The target is transcription elongation factor GreA from a Spirochaetota bacterium.

Target sequence: MSGVMILADGLKRLKALVNLLRANRKTDKAAALASRVSFLEAQERSGSKLPRVWPNSYVTVKNLDSGETYGYKLVFPNEADGGKGNISLLTPLGMALIGRERGESFVYNSPGGLVRMVLLDLSNED

Starting nanobody, numbered sequentially along its chain: QVQLQESGGGLVQPGGSLTLSCAASGYINPNYAMGWFRQAPGKENEGVAAIILATGATTYADSVKGRFTISRDNAKDTVYLRMNSLKPEDTAIYYCASGQRWSSSNPSQDYWGQGTQVTVSS

Predicted structure:
Amino acid sequence: MSGVMILADGLKRLKALVNLLRANRKTDKAAALASRVSFLEAQERSGSKLPRVWPNSYVTVKNLDSGETYGYKLVFPNEADGGKGNISLLTPLGMALIGRERGESFVYNSPGGLVRMVLLDLSNED
Amino acid sequence: QVQLQESGGGLVQPGGSLTLSCAASGYINPNYAMGWFRQAPGKENEGVAAIILATGATTYADSVKGRFTISRDNAKDTVYLRMNSLKPEDTAIYYCASGQRWSSSNPSQDYWGQGTQVTVSS
């Protein structure tokens, strides 16, 4: 019950954010986020129970070039606190994480260039 | 303020086992790793093993993979390092540490314990 309600609320909030981005002419970010939202909707429709990264997920990622491991919590923009590792889902890393599953490798564009990462684990408890 | 207290060090013969404990007092950010670095005489500080508090993800130095196991007890704010098949090369002071970023080669952590000696000698 709570898991299903959390996911439905998360989709509603994500769609609201997409609309806000469009209203503020942030069309590239809006399109990127909408793509991740469509993917999550398709997974929900399929009945998949595979844990995926959502807003408020804790994630553990490893930079495949440096070998460094980081812990983050993925949050909506108004809840970001970089000093605590609470990163906005609208950052390049946050956007890249939405919808990913455990063990998945991905790439995102950082100011220093492309960064290769792997999602080592996630927790959606709350 | 967070304080980390190690225990469980000692003298053991090659091939033996030891379990280290690290108890945390105070609040630790769930995004943080908690684990061990070790320093042997004349060698650089090396990250040994860590566990990310929020997810339970673990990481190990290549030199200890398959021999050491890190685990946590959420109810006790305690992390354990079970060390099997110990070798003389594992002789070191083992320091519990916690921080946002974890790397076997970078000892920059926010919190450190005082260390516990592990000696593997015939």

All structures and binding outcomes here are computer predictions, not measurements.

## Step 1: Position 103

Ser103Lys, in the binder's CDR3 loop, ranks far worse than the starting design. Serine only grazes the target's Glu68, and although lysine might be expected to pair with that acid, the variant has no reliably predicted binding mode. A nearby opposite charge is no guarantee of a gain, and the starting sequence remains the working design.

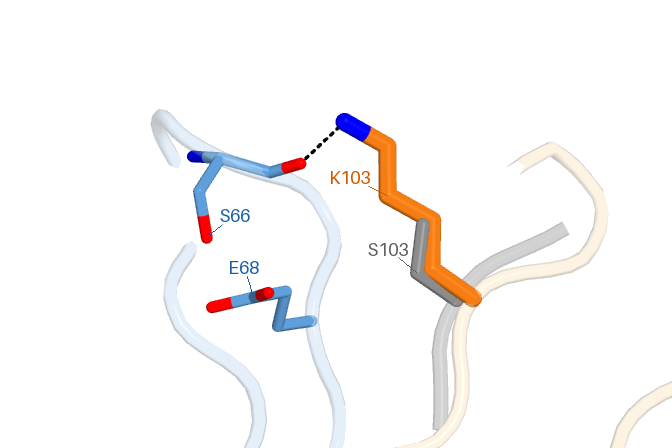
Ser103Lys near target Ser66 and Glu68, with the old side chain in gray, the new one in orange and target residues in blue. In every panel, a dashed line is a polar contact in that particular model; the text goes by what most predictions agree on, which may be fewer bonds.

## Step 2: Positions 31 and 101

The predicted effect of Asn31Ser + Arg101Ser is strongly negative. In CDR1, Asn31 lies against the target's Tyr58, Gly71 and Tyr72, and hydrogen-bonds to Asn86 and the backbone of Lys73, Lys84 and Gly85. In CDR3, Arg101 rests on target Tyr70 and forms a salt bridge with Glu68. The variant cannot be placed with confidence. Serine may be too short at either site, but paired mutations cannot tell us which matters.

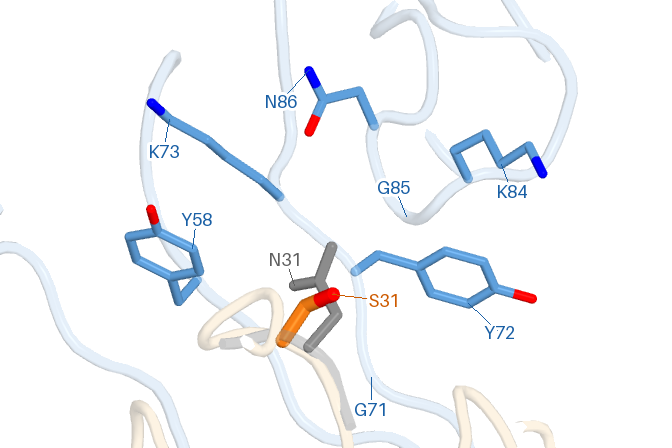
Asn31Ser amid target Tyr58, Gly71 to Lys73 and Lys84 to Asn86.

## Step 3: Positions 31, 55 and 101

Asn31Glu + Thr55Leu + Arg101Lys ranks far worse, with no dependable complex to inspect. The binder's Thr55, in CDR2, sits against target Tyr58, Val59, Asp121 and Leu122 and hydrogen-bonds to Thr60. Leucine cannot make that side-chain bond, glutamate lacks asparagine's hydrogen-bond donor, and lysine keeps arginine's charge without its flat tip. Any of these could contribute.

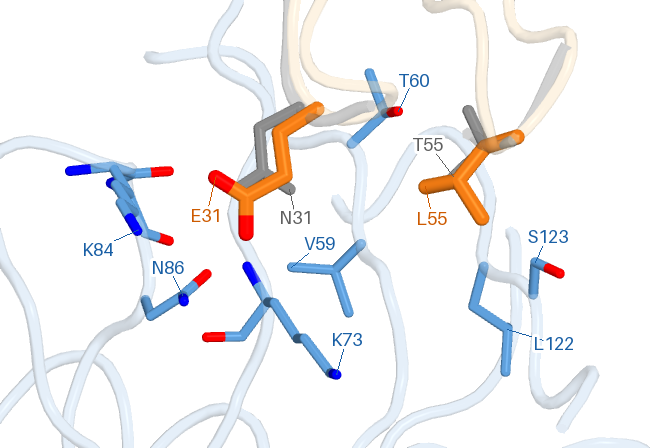
Asn31Glu and Thr55Leu laid onto the earlier pose, near target Val59, Thr60, Lys73, Asn86 and Leu122.

## Step 4: Positions 55, 100 and 101

Thr55Ser + Gln100Thr + Arg101Met has a large negative predicted effect. The binder's Gln100 hydrogen-bonds to the backbone of target Gly71, which the shorter threonine may not reach. The variant also gives up a methyl group at 55 and the charge at 101. Its placement is uncertain, and the causes cannot be separated.

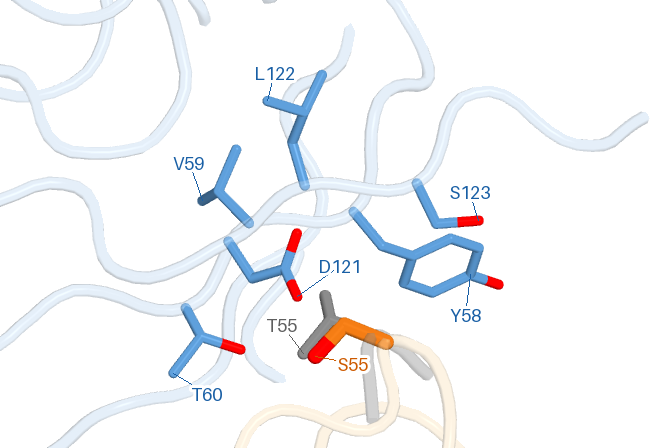
Thr55Ser laid onto the earlier pose, beside target Tyr58 to Thr60 and Asp121 to Ser123.

## Step 5: Position 30

With Pro30Arg, the design ranks worse. Proline leans on target Tyr58; arginine keeps that contact and adds a hydrogen bond to it and a salt bridge with target Asp126. These gains do not explain the drop. Perhaps proline's rigid ring helps hold CDR1 in shape.

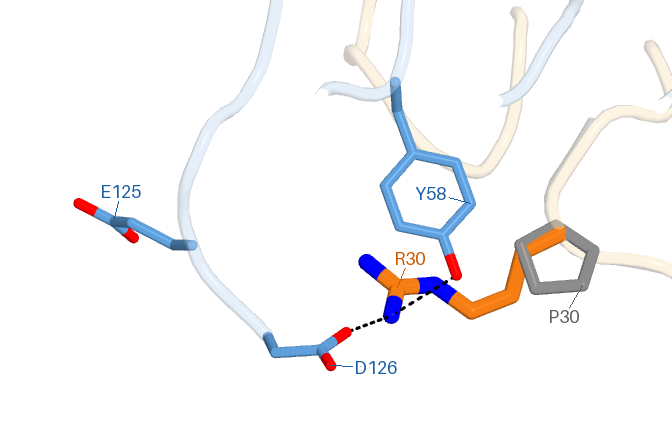
Pro30Arg with target Tyr58, Glu125 and Asp126.

## Step 6: Positions 30 and 103

Pro30Arg + Ser103Ala ranks far worse than the working design and yields no trustworthy pose. Since Pro30Arg alone costs less, Ser103Ala appears to add harm in this background. Serine's faint contact with target Glu68 hardly accounts for that, but both lysine and alanine remove a hydroxyl that may support the loop.

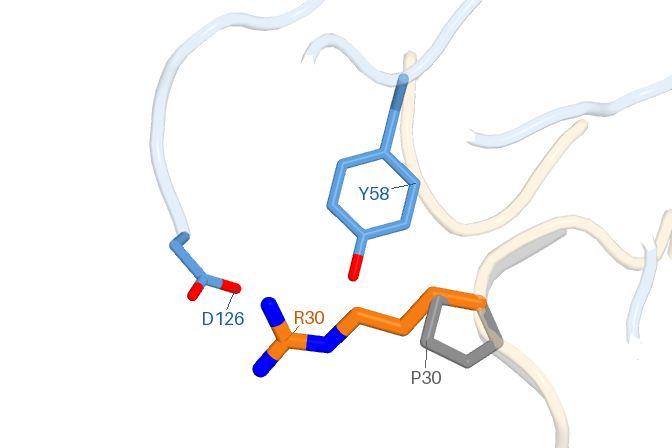
Pro30Arg beside target Tyr58 and Asp126.

## Step 7: Positions 31 and 101

For Asn31Arg + Arg101Tyr, the predicted effect is strongly negative, and the binding mode is unresolved. Arginine may be too long to reproduce Asn31's hydrogen bonds to the target backbone, while tyrosine cannot form the salt bridge with target Glu68. Neither mutation is tested alone.

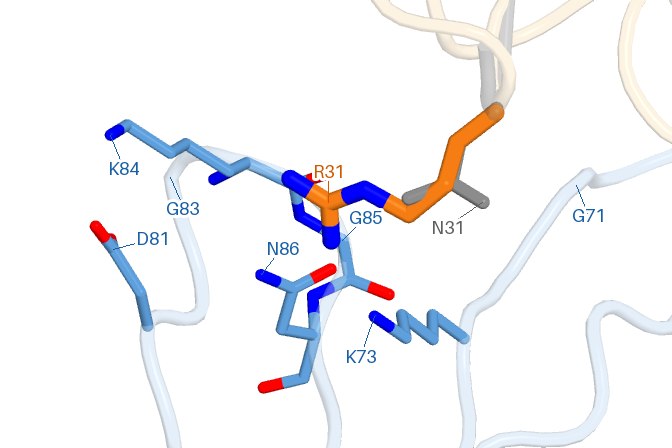
Asn31Arg laid onto the earlier pose, near target Gly71, Lys73, Asp81 and Gly83 to Asn86.

## Step 8: Position 55

Thr55Pro ranks far worse, leaving the binder without a credible placement. Proline removes the hydroxyl available to bond with target Thr60 and restricts the backbone. It may bend CDR2 away from the patch around target Val59 and Leu122.

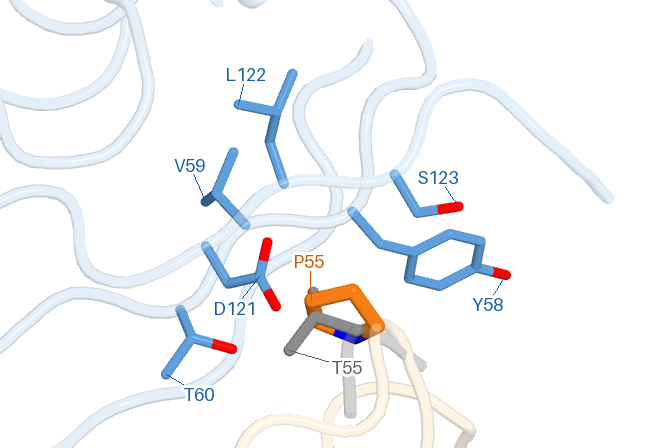
Thr55Pro with target Tyr58 to Thr60 and Asp121 to Ser123.

## Step 9: Position 102

Trp102Ser has a large negative predicted effect and gives no reliable complex. The binder's Trp102 makes a backbone-to-backbone hydrogen bond with target Thr69, which serine could in principle also make. The contact therefore leaves the result unexplained, though the large ring may hold CDR3 where that bond can form.

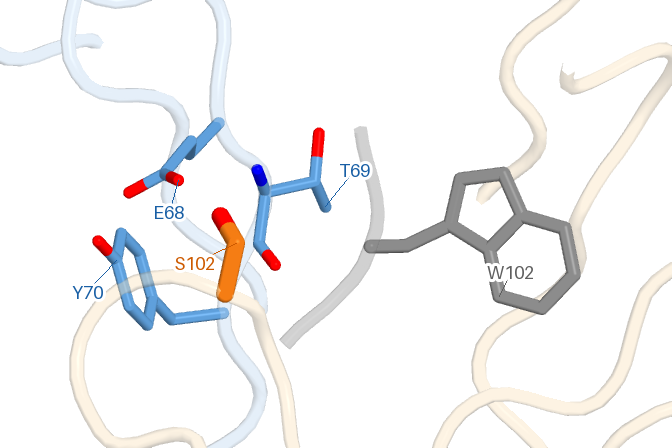
Trp102Ser laid onto the earlier pose, alongside target Glu68, Thr69 and Tyr70.

## Step 10: Positions 31, 54 and 55

Asn31Gly + Ala54Ile + Thr55Val ranks better and becomes the working design. The pose shifts, and Gly31 replaces asparagine's network with a hydrogen bond from its backbone to target Thr60. Where Ala54 meets only target Tyr58, isoleucine also reaches Val59, Asp121 and Leu122. Val55 retains only the Asp121 contact.

Elsewhere, the binder's Asn29 settles against target Tyr58, and its Tyr32 touches target Gly71 and bonds to the Gly85 backbone, while its Ala57 leaves target Thr60. A more hydrophobic CDR2 may be the benefit, but no single mutation can take the credit.

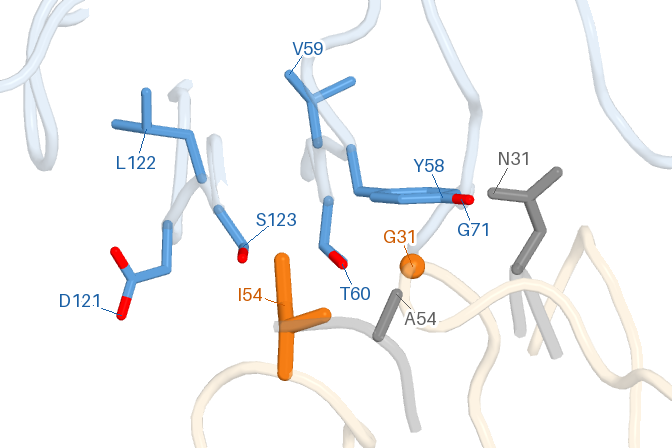
Asn31Gly and Ala54Ile with target Tyr58 to Thr60, Gly71 and Asp121 to Ser123.

## Step 11: Position 55

The predicted effect of the reversion Val55Thr is negative, so valine stays. Both side chains touch target Asp121, but with threonine present the binder's Ile54 loses its own Asp121 contact. The two residues have nearly the same shape, which suggests that a methyl suits this site better than a hydroxyl.

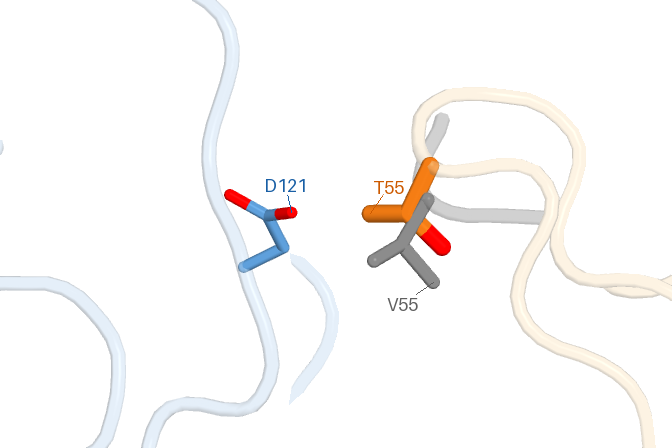
Val55Thr next to target Asp121.

## Step 12: Position 101

Arg101Leu ranks far worse, and its position on the target is uncertain. In the working design, arginine still lies along target Glu68 and Tyr70 and pairs with the former's charge. Leucine is shorter and neutral. This single mutation shows that losing Arg101 can be costly by itself.

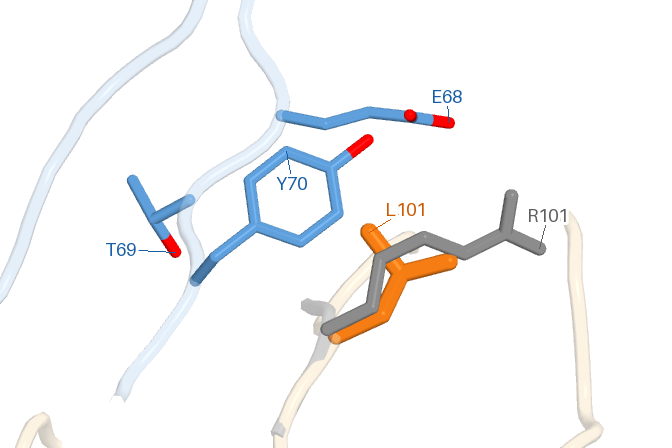
Arg101Leu facing target Glu68, Thr69 and Tyr70.

## Step 13: Position 52

Ile52Phe has a positive predicted effect and joins the working design. Isoleucine in this CDR2 position touches only target Thr60, whereas phenylalanine spans Thr60, Thr69, Tyr70 and Gly71. A flat ring plausibly suits these strands, where glycine's lack of a side chain leaves the backbone exposed.

The pose shifts again, bringing the binder's Val55 against target Tyr58, Val59 and Leu122. CDR1 gives up contacts in exchange: its Asn29, Gly31 and Tyr32 part from target Tyr58, Thr60 and Gly71, respectively.

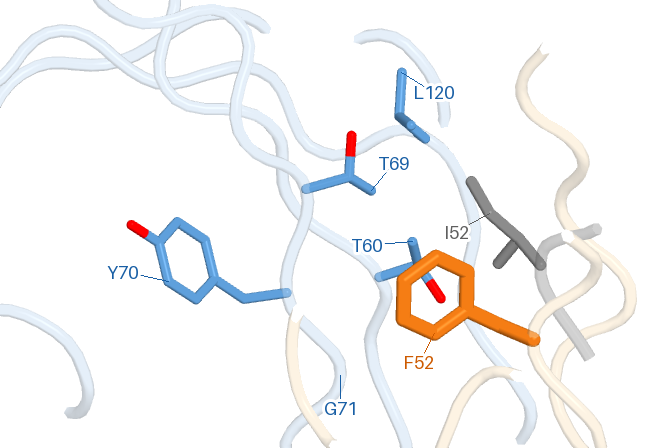
Ile52Phe with target Thr60, Thr69, Tyr70, Gly71 and Leu120.

## Step 14: Position 101

Arg101Trp ranks far worse than the new working design. Arginine now rests only on target Tyr70, without its salt bridge, while tryptophan touches both Glu68 and Tyr70. The contacts do not account for the loss; arginine's charge or flexibility may matter beyond any one pairing.

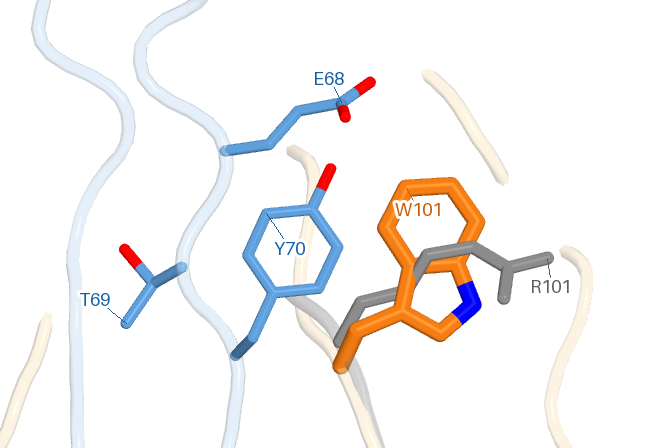
Arg101Trp against target Glu68, Thr69 and Tyr70.

## Step 15: Position 52

The predicted effect of Phe52Trp is neutral, and phenylalanine is kept. Tryptophan covers the same target residues, Thr60 and Thr69 to Gly71, while the binder's Gln100 loses a contact with target Gly85. The site seems to accept a larger ring without rewarding it.

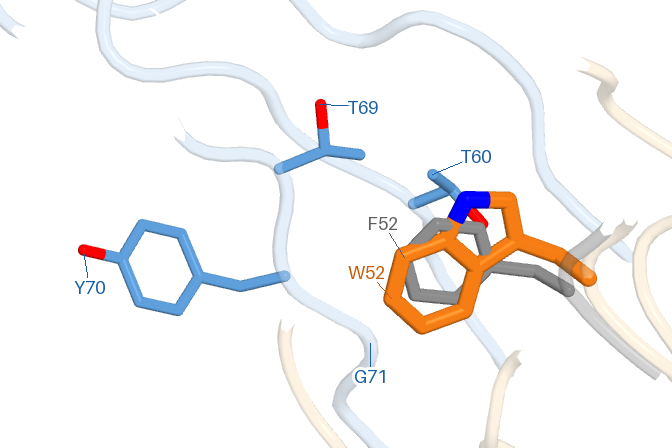
Phe52Trp over target Thr60, Thr69, Tyr70 and Gly71.

## Step 16: Position 31

Gly31Lys ranks about the same and is not carried forward. Glycine only skims target Tyr58 and Gly71; lysine lies against Tyr58, Tyr72, Lys73 and Gly85 and hydrogen-bonds to Asn86. However, the binder's Asn29 loses its bond to the backbone of target Lys84. That loss, or the cost of ordering a flexible side chain, may cancel the gains.

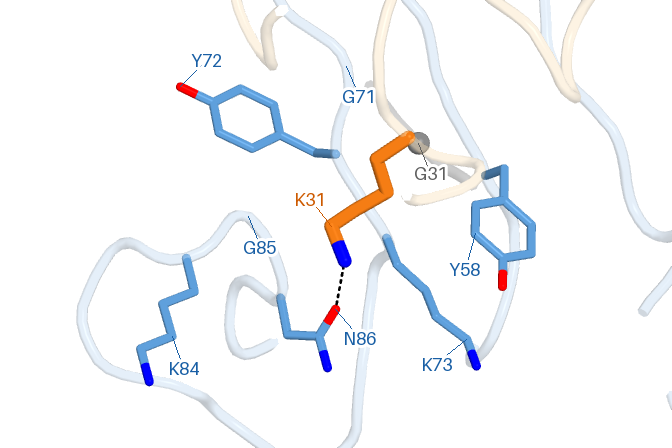
Gly31Lys among target Tyr58, Gly71 to Lys73 and Lys84 to Asn86.

## Step 17: Positions 31 and 54

Gly31Asn + Ile54Ala ranks better, returning both starting residues to the working design. Asn31 nestles against target Tyr58, Gly71, Tyr72 and Gly85 and recovers its hydrogen bonds to Asn86 and the backbone of Lys73, Lys84 and Gly85. Ile54 by now touches only target Tyr58, as does alanine. The restored network is a likely explanation, although the two reversions are not separated.

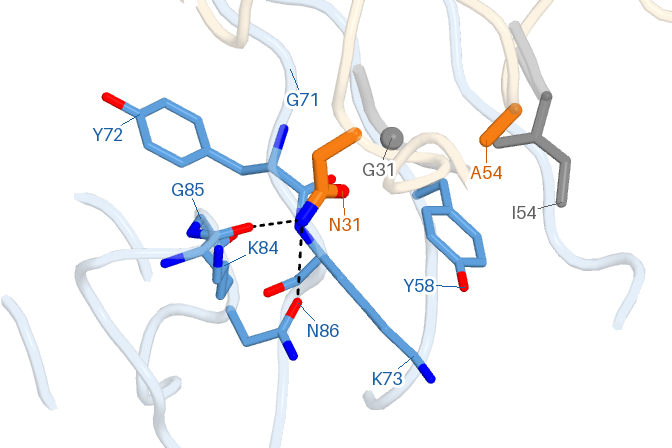
Gly31Asn and Ile54Ala with target Tyr58, Gly71 to Lys73 and Lys84 to Asn86.

## Step 18: Positions 52, 102 and 106

Phe52Tyr + Trp102Leu + Asn106Tyr has a strongly negative predicted effect and is discarded. No convincing pose emerges. The mutations add a hydroxyl to the ring covering the target's strands, shrink the residue whose backbone bonds to target Thr69, and replace an asparagine that hydrogen-bonds to target Glu68. Step 9 makes the loss of Trp102 a suspect, without clearing the others.

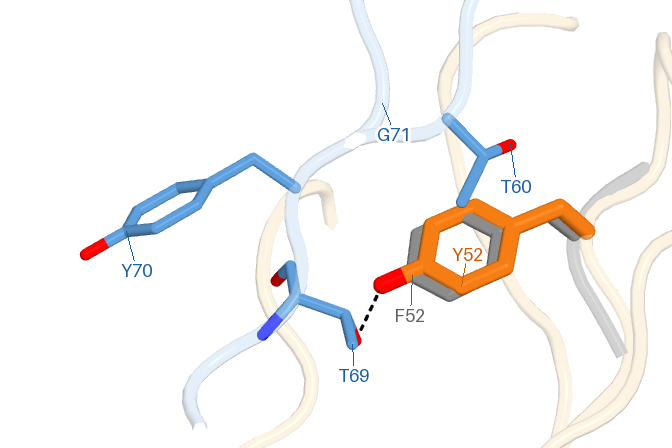
Phe52Tyr beside target Thr60, Thr69, Tyr70 and Gly71.

## The resulting design

The best design is the one from step 17. It differs from the start only by Ile52Phe + Thr55Val, yet ranks far better, and its interface is predicted with confidence.

Final sequence: QVQLQESGGGLVQPGGSLTLSCAASGYINPNYAMGWFRQAPGKENEGVAAIFLAVGATTYADSVKGRFTISRDNAKDTVYLRMNSLKPEDTAIYYCASGQRWSSSNPSQDYWGQGTQVTVSS

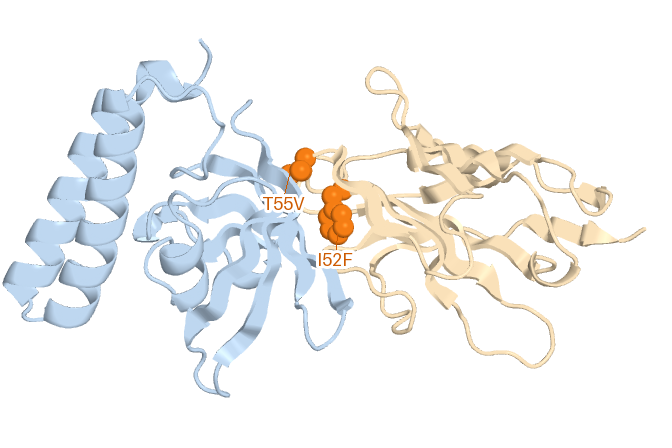
The whole final complex, with the target in pale blue, the binder in pale orange and the side chains that differ from the start as orange spheres.

On this face of GreA, the predictions favor a binder that combines hydrogen bonds to exposed backbone with nonpolar cover for the strands. In CDR1, that means asparagine at 31, reaching target Lys73 and Lys84 to Asn86, and proline at 30 against target Tyr58. In CDR2, it means phenylalanine or tryptophan at 52 over target Thr60 and Thr69 to Gly71, and valine at 55 against target Tyr58, Val59, Asp121 and Leu122. Alanine suffices at 54.

CDR3 fares best as it starts. Its Gln100 and Trp102 bond to the target backbone at Gly71 and Thr69, its Arg101 rests on target Tyr70, and its Ser103 and Asn106 meet target Glu68, although 100 and 106 are changed only in combinations. The predictions argue against replacing Arg101, Trp102 or Ser103, placing proline at 55 or arginine at 30, and assuming that extra contacts alone make a better design.